# Fitting a nanobody to a CBS domain protein from Propionibacteriales

This site on a CBS domain protein from Propionibacteriales posed a mixed chemical problem. Exposed hydrophobic side chains lay among acidic residues and open stretches of backbone, so a binder had to cover the greasy parts without leaving polar groups buried and unpaired. All structures and outcomes here came from computational prediction, and none was verified by experiment.

Target sequence: MTLVREVMTAGPIGLPEDATLTDAAREMRSKNVGALFTFSDTGVRGMVTDRDIVVRGLAEGADPDTTPVQDVASESLVTVQASSSTDEAARLMQEQGVRRLPVVDGDEVVGLVSLEDLAAR

Starting nanobody: QVQLQESGGGLVQAGGSLRLSCAASAAIFDHRPYGWYRQAPGKERAAAAAAFISDGQFAADSVKGRFTISRDNAKNTVYLQMNSLKPEDTAVYYCAAIGLRIGRSNYWGQGTQVTVSS

Predicted structure:
């Protein structure tokens, strides 16, 4: 049984909620990730994906140099435990129609797991 | 017990520079993002710059090119280098260690005053 923590991208990679879509795209390129957490002055607030930027941002005519990333982010996060099996994570991704899940240990964010991470195992 | 200690604030002439430091206790902070936030009189607190675990940096548009955040993980210390300071940069600057519990508060320092005279 392979655990999510064994294949996940460790650490909450992200940006402040008022960073722009362009800032987010550059960070995704720099860190080779397809999703970022968003941070507020009250902690982790949500998550934004490259698909969110394209579909919710650019397709809606948003200016990527001025639009805050939080405008296209998701705040209602479905998470998976770091101690869960990779099979459970894959099942949850399929149920939710998502390719990435925040990984938590208890109620604390510890990383991100993608469908690609699961397939490589 | 989480403790964040800011230092390095003060009075500086416009065009000058300051370096702020934020020291954190060693046991808690080797795996979390840090940010510098500022609050000018009559304004809400807003992010100025952030350092992330993955060496990423963010700077708000009003300070891009002038402020640089860095972190020294061996010392659990985050720095804010502030160059070409303007009177508009006058604010209380707060160091924050980002709360990892979704929707739960950050850890905050007490703040350090930066005053930029014209």
């Amino acid at each position: 049984m392979t655990l999510v923590r064994e294949v996940m991208t460790a650490g909450p990679i992200g940006l402040p909620e008022d960073a722009t879509l362009t800032d987010a795209a550059r960070e995704m390129r720099s860190k080779n990730v397809g999703a970022l957490f968003t941070f507020s002055d009250t902690g982790v607030r949500g998550m934004v994906t490259d698909r969110d930027i394209v579909v919710r941002g650019l397709a809606e005519g948003a200016d990527p140099d001025t639009t805050p990333v939080q405008d296209v982010a998701s705040e209602s996060l479905v998470t998976v435990q770091a101690s869960s099996s990779t099979d459970e994570a894959a099942r949850l991704m399929q149920e939710q129609g998502v390719r990435r899940l925040p990984v938590v240990d208890g109620d604390e964010v510890v990383g991100l797991v993608s469908l690609e991470d699961l397939a490589a195992r | 017990q989480v403790q964040l200690q800011e230092s390095g604030g003060g009075l500086v002439q416009a065009g000058g520079s300051l370096r702020l430091s934020c020291a954190a206790s060693a046991a808690i902070f080797d795996h979390r993002p840090y940010g510098w936030y500022r609050q000018a009189p009559g304004k809400e607190r807003a992010a100025a710059a952030a350092a992330f675990i993955s060496d990423g940096q963010f700077a708000a548009d009003s300070v891009k090119g002038r402020f640089t955040i860095s972190r020294d993980n061996a010392k659990n210390t985050v720095y804010l280098q502030m160059n070409s300071l303007k009177p508009e940069d006058t604010a209380v600057y707060y160091c924050a260690a980002i709360g990892l519990r979704i929707g739960r508060s950050n850890y905050w320092g007490q703040g350090t005053q930066v005053t930029v005279s014209s």

Numbering runs sequentially along each chain, not by an antibody scheme. Every edit was to the nanobody, and each candidate was compared with the baseline, the best design up to that point.

## The hydrophobic patch

The first candidate, F to V at position 52 with I to N at position 98, was computed to be strongly unfavorable. F52 in CDR2 had covered target G14, L15, P16 and F39, while I98 in CDR3 had met F39 and G43. No reliable complex emerged, perhaps because both edits withdrew hydrophobic cover from F39 at once.

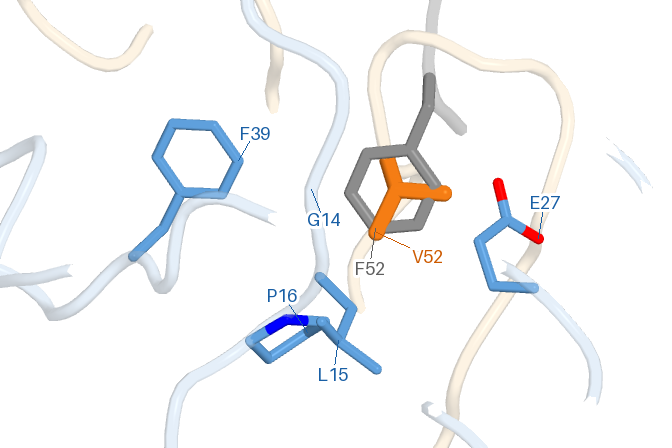
F to V at position 52 near target G14, L15, P16 and F39, with the old side chain gray, the new one orange and target residues blue. These views use one predicted model apiece and draw its polar contacts as dashes; a bond that most other predictions lack is treated as absent in the text.

Combining H to G at position 31 with P to E at position 33 was predicted to be very damaging. Within CDR1, H31 had only grazed target P12, but P33 had rested against P12 and F39. The binding mode became uncertain, plausibly because a carboxylate suited that nonpolar spot poorly.

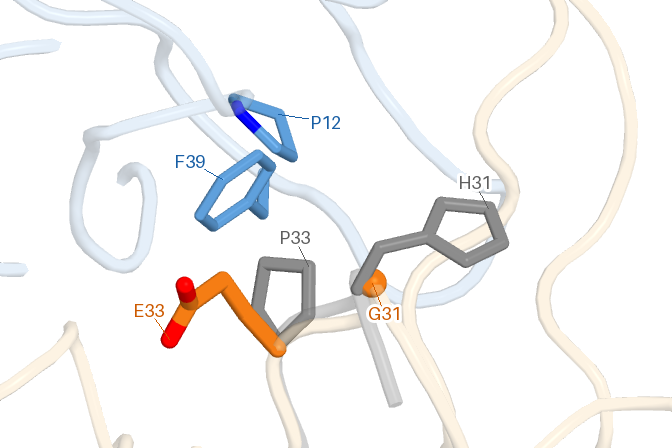
H to G at position 31 and P to E at position 33, beside target P12 and F39.

## CDR3 and the neighboring loops

With P to R at position 33, G to Q at position 103 and N to E at position 106, predicted affinity was far lower. Besides P33, this replaced the contact-free G103 and CDR3's N106, which had hydrogen-bonded to the backbone of target S40, D41 and G43. No dependable placement was found. Glutamate lacks asparagine's side-chain donor and might repel target D41, though the edits could not be separated.

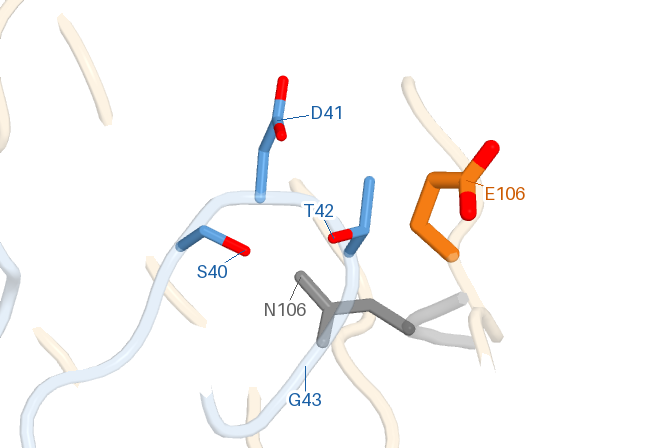
N to E at position 106, beside target S40, D41, T42 and G43.

I to N at position 53 plus L to E at position 100 was predicted to destabilize the complex severely. Both original side chains had leaned on target P12, and L100 had also touched E108 and formed a backbone hydrogen bond with V109. The variant could not be placed with confidence. Lost nonpolar contact and an acid near target E108 were both possible causes.

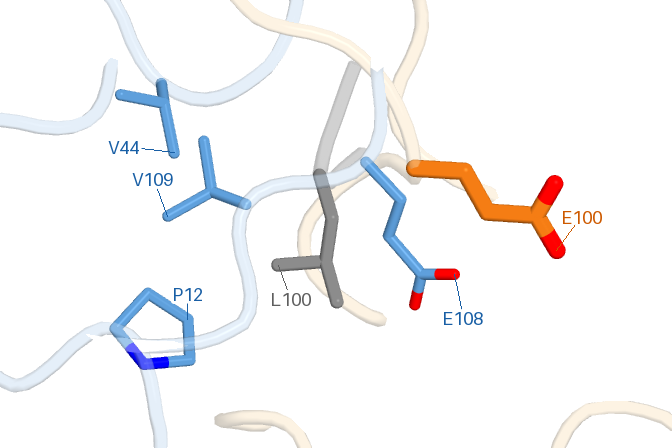
L to E at position 100, with target P12, V44, E108 and V109.

The pairing of I to V at position 53 and G to S at position 103 was computed to be highly unfavorable, and its docking was unresolved. I53 had contacted target P12, while G103 had no stable partner. Those contacts did not explain so large an effect from such modest edits.

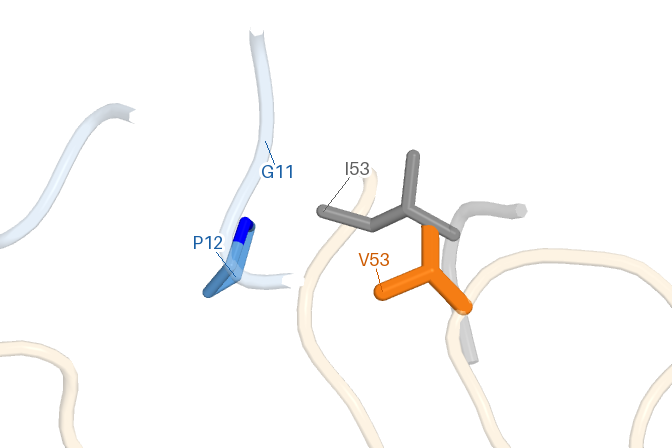
I to V at position 53, near target G11 and P12.

Predicted affinity was much lower after P to M at position 33, F to Q at position 52 and R to H at position 101. Alongside the changes over the hydrophobic patch, this removed CDR3's R101, which had lain along target D107 and E108 and formed a salt bridge with D107. Histidine, shorter and mostly neutral, would probably replace it poorly. No trustworthy geometry remained to show which loss mattered.

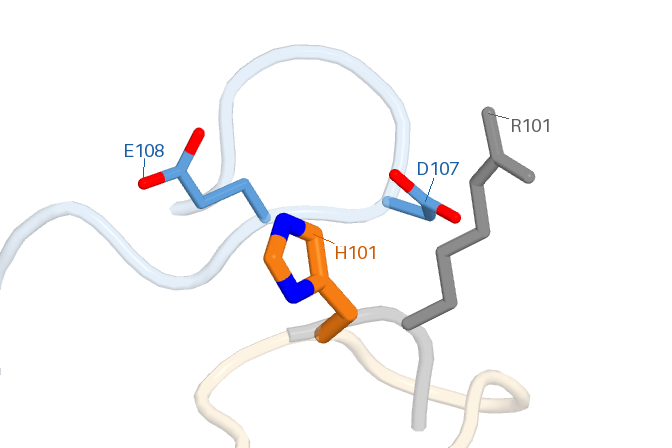
R to H at position 101, beside target D107 and E108.

S to D at position 54, together with G to L at position 99, was predicted to be heavily damaging. S54 in CDR2 had brushed target I13 and K31, and G99 in CDR3 had made a backbone hydrogen bond with V44. The variant had no well-defined binding mode. Aspartate near target E27, or leucine disturbing the backbone pairing, may have contributed.

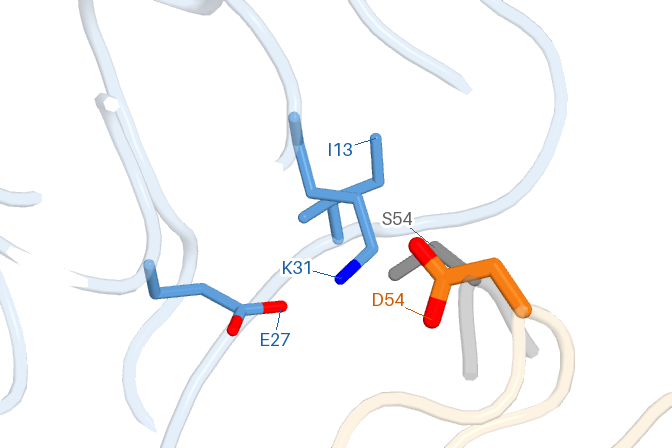
S to D at position 54, near target I13, E27 and K31.

G to N at position 103 with S to A at position 105 was computed to be unfavorable. N103 gained a backbone hydrogen bond with target V44, and position 105 still only skimmed T42. Binder I102 also reached target L77, and binder R104 paired with the backbone of T42. These added contacts did not account for the decline.

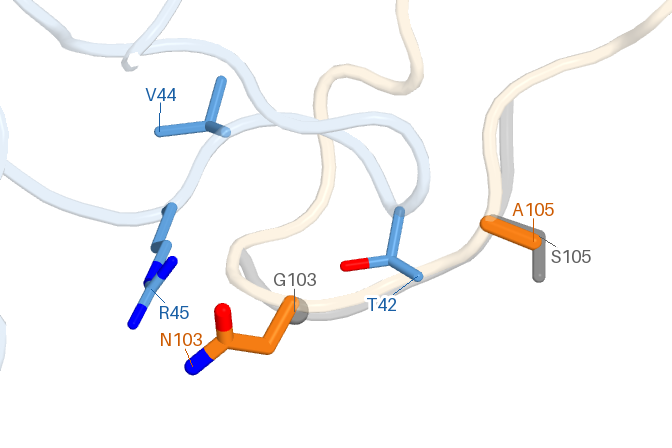
G to N at position 103 and S to A at position 105, with target T42, V44 and R45.

## CDR2, the strand and the helix

Together, F to S at position 52, F to Y at position 58 and N to K at position 106 were predicted to destabilize the complex greatly. F58 in CDR2 had spanned target L15, P16, A19 and the helix residue D23. With both CDR2 rings altered and N106's hydrogen-bonding amide gone, no credible complex formed, and no single edit could be blamed.

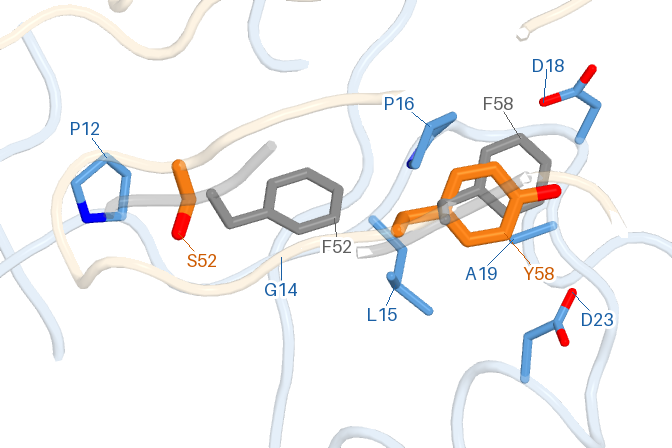
F to S at position 52 and F to Y at position 58, with target P12, G14, L15, P16, A19 and D23.

For F to Y at position 58 with I to L at position 98, predicted affinity was lower. Y58 kept target L15, P16 and A19 but lost D23, and L98 kept F39 but lost G43. Binder P33 also slipped off target F39. These similar side chains apparently fitted the surface less closely.

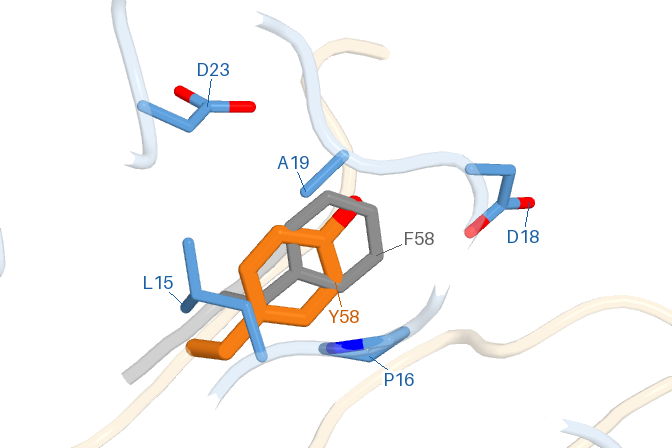
F to Y at position 58, with target L15, P16, D18, A19 and D23.

H to K at position 31, F to S at position 52 and L to F at position 100 were jointly predicted to be damaging. The original residues had touched target P12, the patch around P16, and the P12/E108 region, respectively. A ring at 100 might have disturbed the backbone pairing with target V109, but the variant's placement was too uncertain to tell.

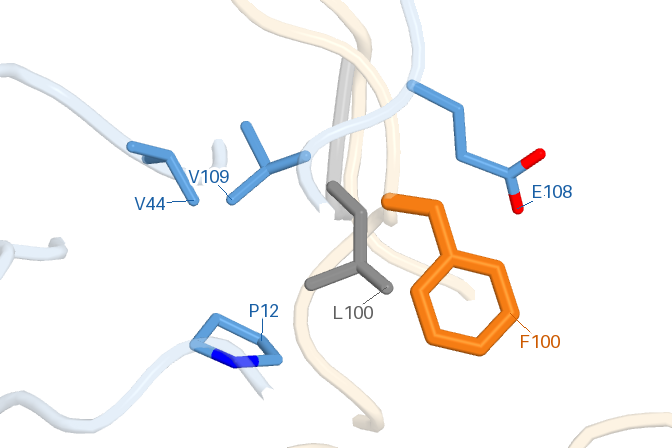
L to F at position 100, with target P12, V44, E108 and V109.

S to R at position 54 with G to Q at position 99 was predicted to be advantageous. Where serine had only brushed target I13, arginine settled against it, probably through its long aliphatic stem. Q99 preserved the backbone hydrogen bond with target V44, so glycine was not required there. Both edits entered the baseline.

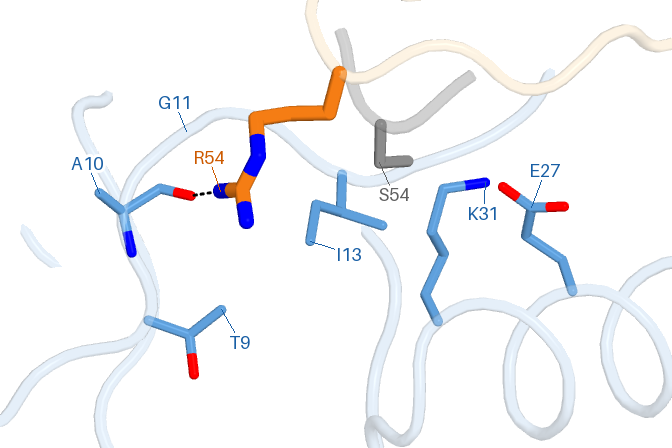
S to R at position 54, with target A10, I13, E27 and K31.

F to L at position 58 plus Q to I at position 99 was computed to be very unfavorable, leaving no convincing complex. Leucine offered less surface than the ring that had covered target P16, A19 and D23. Isoleucine, branched close to its backbone, might also have hindered pairing with target V44.

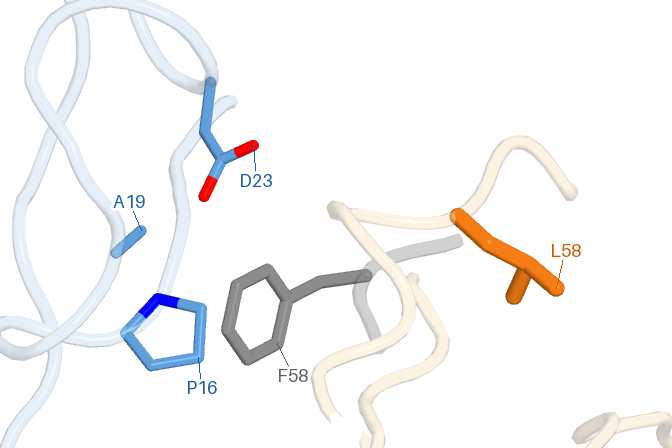
F to L at position 58, laid onto the earlier design's pose beside target P16, A19 and D23.

Predicted affinity was higher with G to S at position 56 and F to W at position 58. G56 had hardly reached target K31, whereas S56 hydrogen-bonded to E27 and K31. W58 added target L15 to the existing P16, A19 and D23 contacts and hydrogen-bonded to D23, as an indole NH can. Binder I53 gained target I13, and binder K64 no longer sat near the like-charged target R26. These gains seemed to outweigh the lost contacts of binder P33 with target F39 and binder N106 with target T42. The pair was carried forward.

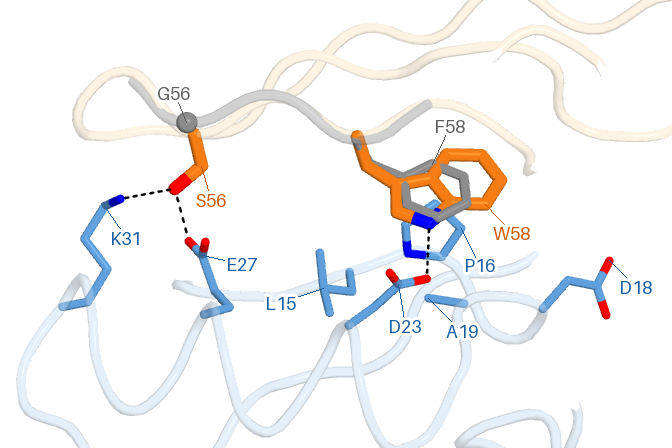
G to S at position 56 and F to W at position 58, with target L15, P16, A19, D23, E27 and K31.

## The three loops across the site

I to D at position 28 with I to L at position 102 was predicted to stabilize the complex. L102 in CDR3 retained contact with target V109 and a backbone hydrogen bond with D107, and newly reached V44. Position 28 in CDR1, previously without a partner, now put an acid near target E108. Leucine's fit was therefore the likelier benefit, though it was not tested alone. Both edits were kept.

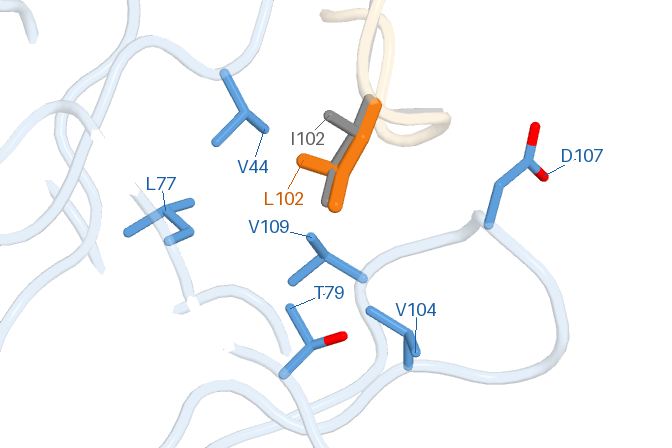
I to L at position 102, with target V44, L77, D107 and V109.

The combination of F to S at position 52, I to V at position 98 and S to R at position 105 was computed to be favorable. S52 traded the ring's hydrophobic contacts for hydrogen bonds to the backbone of target P12 and G14. V98 touched target G43 as well as F39, while R105, like serine, only skimmed T42. Binder A50 gained target P16, although binder R45 lost its salt bridge with target D41, and S56 its bond to target K31. Serine at 52 had appeared in earlier unfavorable combinations, so its value probably depended on the accompanying residues. This candidate became the baseline.

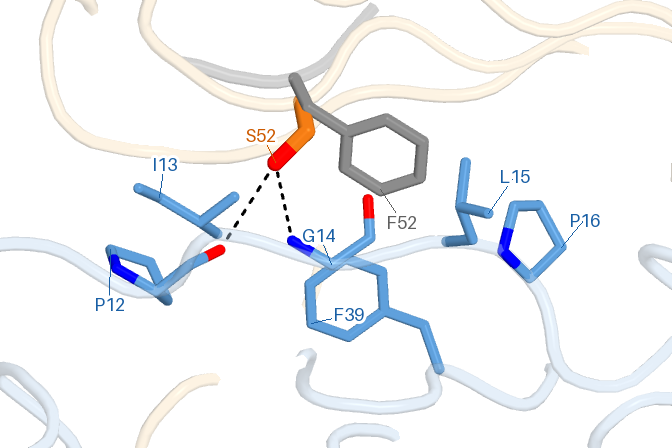
F to S at position 52, with target P12, G14, L15, P16 and F39.

Q to W at position 99 with N to H at position 106 was predicted to be severely damaging. Q99 had lain lightly against target G43 and V44, while N106 had bonded to the backbone of S40, D41 and G43. No reliable arrangement was obtained, possibly because rings fitted poorly beside this loop.

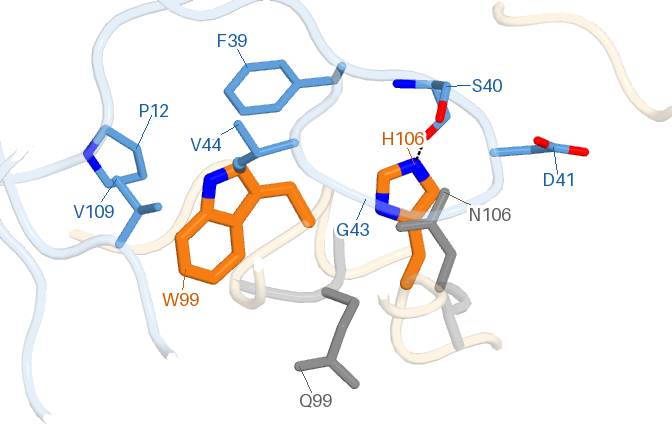
Q to W at position 99 and N to H at position 106, with target F39, S40, D41, G43 and V44.

## The assembled interface

The best design overall carried D28, S52, R54, S56, W58, V98, Q99, L102 and R105. Its interface was modelled confidently, and its predicted affinity was far higher than at the start.

Final nanobody: QVQLQESGGGLVQAGGSLRLSCAASAADFDHRPYGWYRQAPGKERAAAAAASIRDSQWAADSVKGRFTISRDNAKNTVYLQMNSLKPEDTAVYYCAAVQLRLGRRNYWGQGTQVTVSS

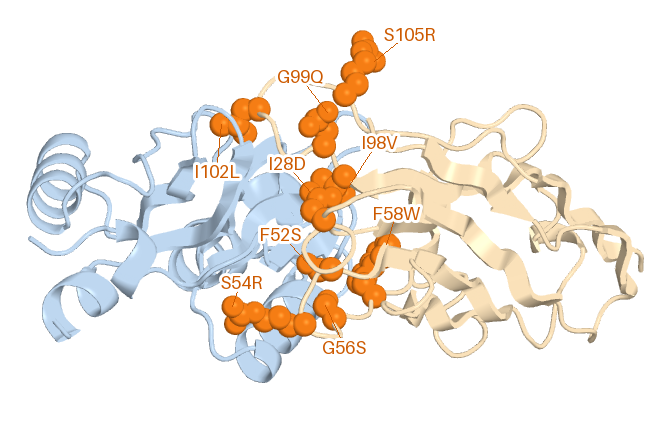
The final complex, with the target pale blue, the binder pale orange and side chains that differ from the start as orange spheres.

## What this target wants

The predictions favored compact nonpolar residues at binder positions 33, 53, 98 and 100, covering target P12 and F39. Along CDR2, they favored serines at 52 and 56 for the target's backbone and E27, arginine at 54 against I13, and tryptophan at 58 to cover L15, P16 and A19 while bonding to D23.

In CDR3, the preferred pattern paired the backbones of L100 and L102 with target V109 and D107, with L102's side chain against V44 and V109. R101 supplied a salt bridge to target D107, and N106 bonded to the target's S40 to G43 loop. From the framework, Y37 and W108 rested against target D41, and K64 paired with D23.

The predictions argued against replacing binder P33 or N106, putting an acid at 54 or 100, shrinking the ring at 58, or placing a large hydrophobe at 99. Because edits always came in groups, these were preferences inferred from combinations, not established effects of single residues.